Antibody variants against a Rap1a immunity protein domain

A lysine at the edge of a leucine-rich helical patch was the most distinctive residue of this site, offering both a greasy stem and a charged tip. The target was a Rap1a immunity protein domain-containing protein from Sphingomonadales, and the binder was an antibody Fv. All structures and binding effects here were predicted by a model, not measured in experiments.

Target sequence: MRFVFIGSVLLATTAPAAAAPGDMDVQTFLAKAEKLEKKGALALLSSDLKVLKREAEGAAKTYRTRIVADQEAGRQPHSCPPKGKQAMTSDELLGHLRSYPAAKRPSVSMKTAFADLMQKRFPCS

Starting Fv: VH: QITLKESGPTLVKPTQTLTLTCTVSGFSLTEDQVNWIRQPPGKALEWLGVISGNGEKIYNAAFMSRLTITKDNSKNQVVLTMNNMDPVDTATYYCARLKQVELFKFKMYWGQGTLVTVSS VL: DIQMTQSPSSLSASVGDRVTITCKASQDVGMYFAWYQQKPGKAPKLLIYDATSRDTGVPDRFSGSGYGTDFTFTISSLQPEDIATYFCQQLHSAPFTFGQGTKLEIK

Modelled complex:
Amino acid sequence: MRFVFIGSVLLATTAPAAAAPGDMDVQTFLAKAEKLEKKGALALLSSDLKVLKREAEGAAKTYRTRIVADQEAGRQPHSCPPKGKQAMTSDELLGHLRSYPAAKRPSVSMKTAFADLMQKRFPCS
Amino acid sequence: QITLKESGPTLVKPTQTLTLTCTVSGFSLTEDQVNWIRQPPGKALEWLGVISGNGEKIYNAAFMSRLTITKDNSKNQVVLTMNNMDPVDTATYYCARLKQVELFKFKMYWGQGTLVTVSS
Amino acid sequence: DIQMTQSPSSLSASVGDRVTITCKASQDVGMYFAWYQQKPGKAPKLLIYDATSRDTGVPDRFSGSGYGTDFTFTISSLQPEDIATYFCQQLHSAPFTFGQGTKLEIK
């Protein structure tokens, strides 16, 4: 099973990483995403665009690893996505993030949010 | 309907300044960015620069000393100015809209282009 | 600047053939990547954006794949109207550079 996420490039920076990709909270992610949406296409030149793409891809990769490990061990997976390539748009992701009540967003990581979205989209019957 | 149309002189002499105008319709210059790109005959496309919705500009360093991009949002016009033209600058010049279609996805839409010949 | 190198520079194929064109970026560009078709005397037409997504109205015989530095453009069954030059472009970092092009001819 493969997730085809909107691809990204990790910017070659020497800045210290405060957390692993996917650990950003939903509030911070949405605040940065909304700021980038105001920039329009100039967002391509913003380091925040690349940071957010790395966060989303990190959350997706973490989830894929979890599902594959559960399947290989014979455990019931957290969700049941179709086999093969599965695309997800940024509009679907952002819509899901916005569905969290504002008070909860600072306490939900991108990893948790992505897992919630996958369970919502692809429940195991 | 969304359009971009390049206009200006088709012939300039070496050392002269080229001025091209891109007239846009169907979208707002305050929201989307406009790129200038050229193609010498039979050669690869060369990206020249961009002006954003908020007026920020980025130029290709290879042309930066000769290149100015400006715009007038109320006239729906983006203007390319290139100083000290040389016969090697002979090319078809395009303006192109770069649109953010979602947070991480971008599309480029092109005008028809205008051929500029630089010769004595 | 990020260099984009296309292969091959030209190719000939028959109607119905599968055609593959590759593009290599000198640096990792993620999926900030597009494919264009350009017919003689015309502006480039967007075919594939975000490395894999077909633009509206683009026939499904056209596809793109790849990530990072290695990208592939495929025409699954070549048609007579597909005679053109094809270009790749990276949209990761300014200047948003292009490949040198691949001229496609039909035998």

HC and LC denote the binder's heavy and light chains, each numbered sequentially rather than by an antibody scheme. At the outset, CDR-H3 lay against target residues including L36, A41, L44 and L49, while LC D50 formed a salt bridge with that lysine, target K53. Each step was compared with the parent sequence, meaning the best design up to that point.

Step 1 was HC Q100L in CDR-H3, where the glutamine rested against target G40, a loop residue. The variant underperformed in silico and was dropped. It could not be placed reliably on the target, so its contacts were unknown. A neutral, polar amide may suit the backbone around a glycine better than a purely greasy side chain.

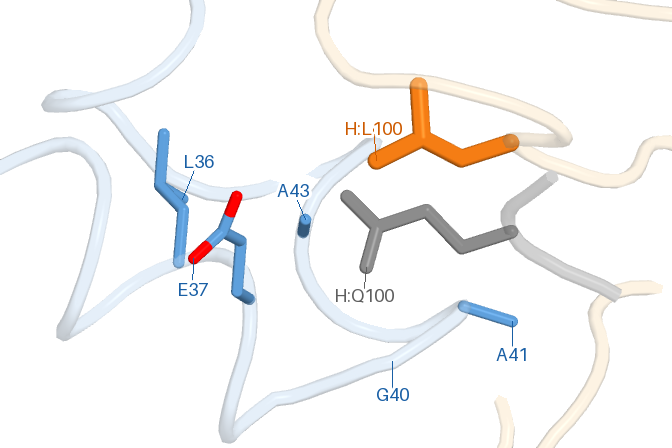
HC Q100L near target G40 and A41, with the old side chain in gray, the new one in orange and target residues in blue. Here and below, any dashes link polar atoms that lie close in one sampled model; the discussion ignores those that don't recur across predictions.

In step 2, HC L103V shortened a CDR-H3 leucine that touched target A33, L36, L49 and L94 and whose backbone hydrogen-bonded to target S90. This edit was expected to hurt, so leucine stayed. No dependable binding geometry emerged, but valine plausibly lacked the reach for that hydrophobic cluster.

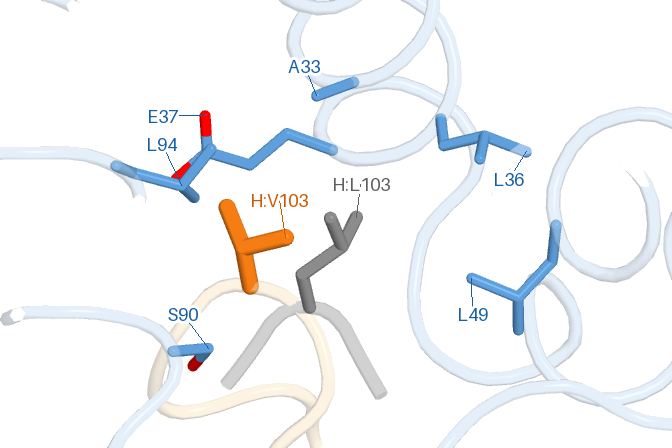
HC L103V among target A33, L36, L49 and L94.

Step 3 reversed a CDR-H3 charge with HC E102R. The glutamate had hydrogen-bonded to target S90 and to the backbone of target S90 and D91, despite lying near the negative charge of D91. By the model, the arginine variant was less likely to bind, and it was set aside. Its placement was uncertain. Possibly the glutamate's hydrogen bonds were worth more than relief from the repulsion.

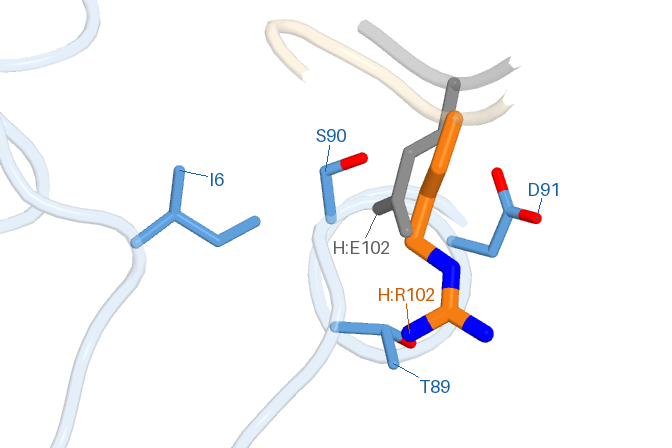
HC E102R laid onto the parent's pose, beside target T89, S90 and D91.

Step 4, HC E56L, changed a CDR-H2 glutamate that only grazed target L42. The result was expected to be a weaker binder, leaving the parent sequence unchanged. Pairing two leucines looked chemically reasonable, but there was no trustworthy structure to explain the loss.

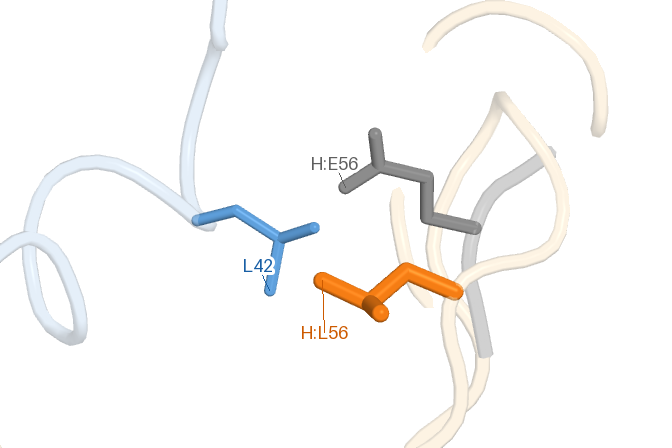
HC E56L next to target L42.

Step 5 combined LC G30S and LC M31T in CDR-L1. The glycine had brushed target S8, and the methionine had leaned on target I6. The pair outperformed the parent sequence in silico by a wide margin, and both edits were carried forward. LC T31 now hydrogen-bonded to target K53, LC S30 lightly touched the same lysine, and LC Y32 gained contact with target K50. Meanwhile HC L103 lost target A33 and L94, and HC F104 lost target S90. Small hydroxyl side chains may have helped the loop settle against the lysine-bearing helix, though neither edit was tested alone.

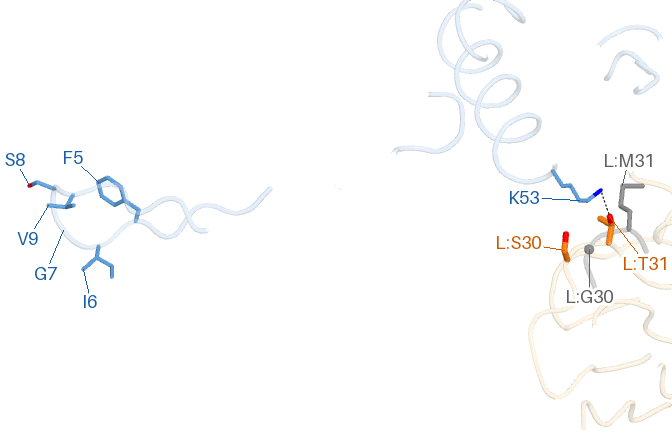
LC G30S and LC M31T with target I6, S8 and K53.

Step 6 brought HC F106L to CDR-H3, whose phenylalanine ring lay across target A41, A43, L44 and L49. The edit was expected to hurt badly and was not kept. The model gave no convincing pose, but leucine probably could not cover as much of this nonpolar surface as the ring did.

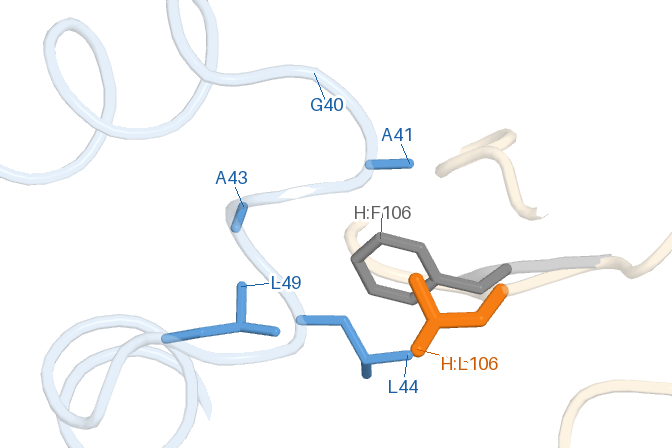
HC F106L superimposed on the parent's pose, with target A41, A43, L44 and L49.

In step 7, LC H92E replaced a CDR-L3 histidine that sat against target K50 and hydrogen-bonded to it through its own backbone. Predicted binding was essentially unchanged, so histidine remained. The glutamate stayed against target K50 and formed a salt bridge with it, but the backbone hydrogen bond disappeared, as did the contact between LC Y32 and that lysine. The gain and the losses may have cancelled.

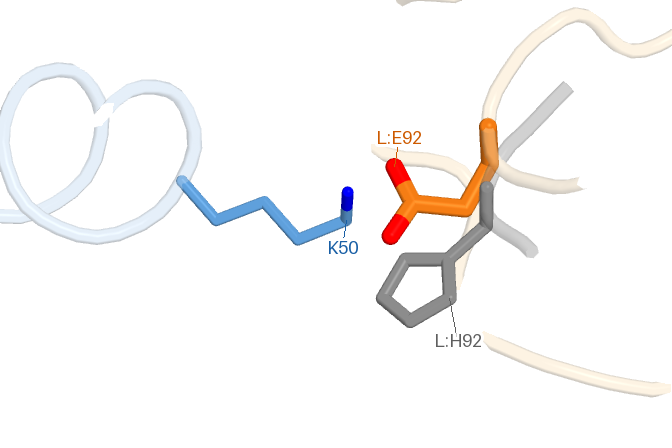
LC H92E beside target K50.

Step 8 was LC S30Y, at the CDR-L1 serine that just reached target K53. In silico it underperformed, and serine was retained. The tyrosine lay against target K53 and R54 and hydrogen-bonded to R54. Elsewhere, HC L103 traded target L49 for A33, and LC Y32 lost target K50. The bulky ring may have won its contacts at the expense of the fit across the rest of the site.

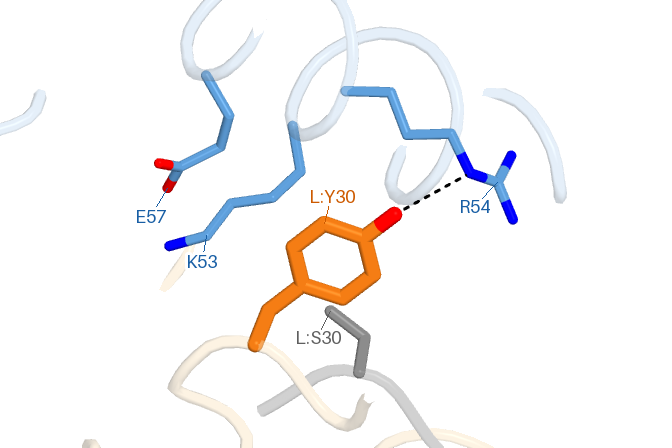
LC S30Y with target K53, R54 and E57.

Step 9, LC Y32F, removed the hydroxyl from a CDR-L1 ring nestled among target L44, L49, K50 and K53. The variant was expected to be a stronger binder and became the parent sequence. Phenylalanine touched the same residues, so the contacts did not explain the gain. One possibility is that leucines and lysine stems made a poor environment for a hydroxyl, which is costly to bury without a partner.

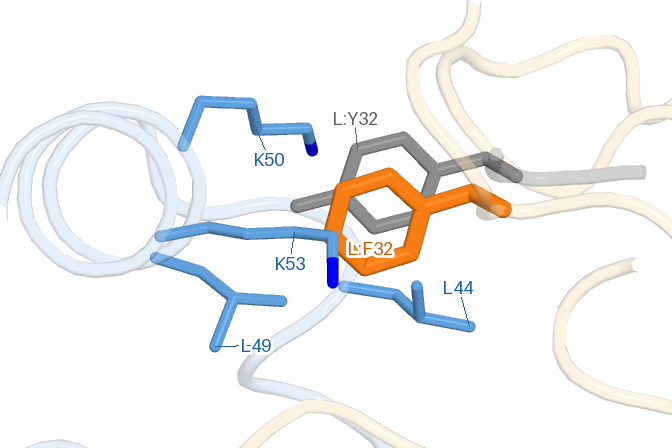
LC Y32F among target L44, L49, K50 and K53.

Step 10 made the edit HC F104I, at a CDR-H3 phenylalanine in contact with target L49, L52 and K53. The model rated this variant far less likely to bind, and it was discarded. Isoleucine kept target L49 and K53 but no longer reached L52. HC L103 also lost target L49, and the framework residue LC Y67 lost its packing against target E57. The ring's length probably mattered both for reaching along the helix and for seating its neighbours.

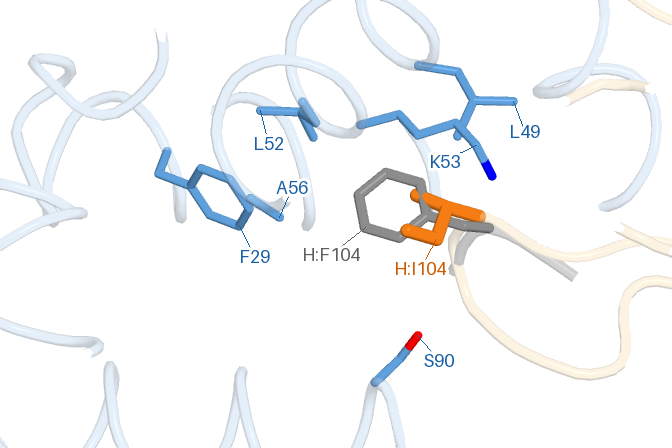
HC F104I with target L49, L52 and K53.

In step 11, HC Q33A trimmed a CDR-H1 glutamine that pressed against target A41 and hydrogen-bonded to its backbone. This edit was expected to help, and it joined the parent sequence. Alanine only skimmed target A41 and added no new contact to account for the result. Perhaps the hydrogen bond had not repaid the cost of ordering and desolvating a long polar side chain.

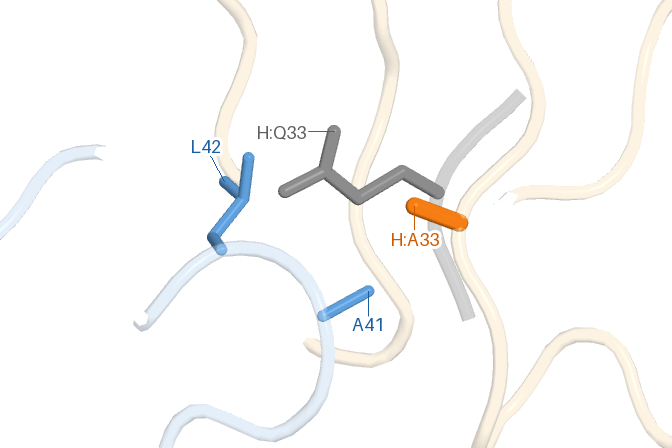
HC Q33A near target A41 and L42.

Step 12 was LC T31W, at the CDR-L1 threonine that both touched and hydrogen-bonded to target K53. A weaker binder was predicted, so threonine stayed. Tryptophan spread over target L49, K50 and K53 without the hydrogen bond. In addition, LC F32 lost target K53, HC I58 lost target L45, and LC Y67 lost its hydrogen bond to target E57. As in step 8, extra bulk in this loop seemed to disturb existing contacts.

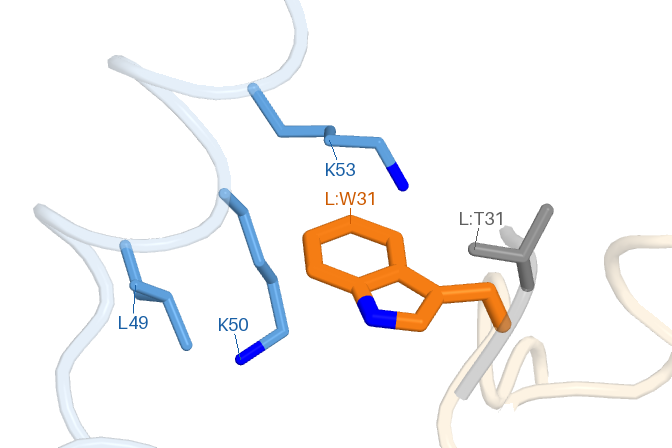
LC T31W with target L49, K50 and K53.

Step 13, HC Q100E, put a negative charge on the CDR-H3 position resting against target G40. It underperformed heavily in silico and was not carried forward. The binder shifted on the target, with the glutamate hydrogen-bonding to target S90. HC L103 left target L36 to lie against M88 and S90, pairing backbones with M88. HC E102 lost its bond to the target S90 backbone, and HC I58 lost target L45. Taken with step 1, this suggested that the position suited a polar but uncharged side chain.

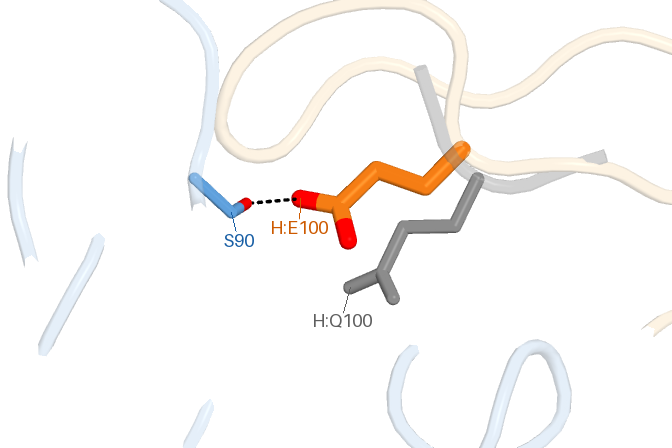
HC Q100E near target S90, with the parent binder laid onto the new pose.

Step 14 applied HC F106L to the updated parent sequence, in which the ring still covered target A41, A43, L44 and L49. The variant was expected to be a much weaker binder, and phenylalanine stayed. Of those partners, leucine kept only target L44. LC L91 also lost target L44 and LC F96 lost target L45, although LC D50 regained its salt bridge with target K53. That charge pair apparently could not replace the lost hydrophobic packing.

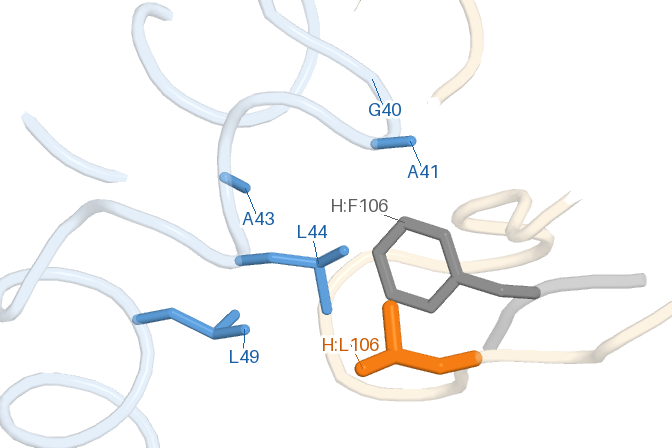
HC F106L with target A41, A43, L44 and L49.

The best design overall came from step 11 and carried HC Q33A with LC G30S, M31T and Y32F. It far outperformed the start in silico, and its interface was modelled with confidence.

Final Fv: VH: QITLKESGPTLVKPTQTLTLTCTVSGFSLTEDAVNWIRQPPGKALEWLGVISGNGEKIYNAAFMSRLTITKDNSKNQVVLTMNNMDPVDTATYYCARLKQVELFKFKMYWGQGTLVTVSS VL: DIQMTQSPSSLSASVGDRVTITCKASQDVSTFFAWYQQKPGKAPKLLIYDATSRDTGVPDRFSGSGYGTDFTFTISSLQPEDIATYFCQQLHSAPFTFGQGTKLEIK

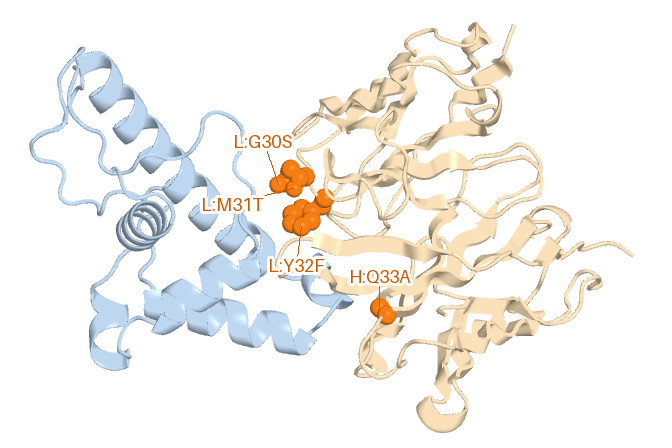
The whole final complex, with the target in pale blue, the binder in pale orange and side chains that differ from the start as orange spheres.

For this target, the predictions favored a hydrophobic core built on aromatic rings: HC F106 over target A41, A43, L44 and L49, HC F104 reaching target L52, and a hydroxyl-free LC F32 between the target's leucines and lysines. Leucine was preferred to valine at HC 103, against target L36 and L49. HC I58, HC L98, LC L91 and LC F96 added packing around target L44 and L45 but were never varied.

Around that core, the predictions favored small polar residues at LC 30 and 31 near target K53, alanine at HC 33, neutral glutamine at HC 100, and glutamate at HC 56 and HC 102, the latter bonding to the target S90 backbone. LC D28, Y67 and H92 supplied polar contacts to target R54, E57 and K50, respectively. By the model, the things to avoid were replacing the CDR-H3 phenylalanines with smaller aliphatic residues, crowding LC 30 or 31 with large rings, and assuming that an added salt bridge or hydrogen bond would help regardless of what it displaced.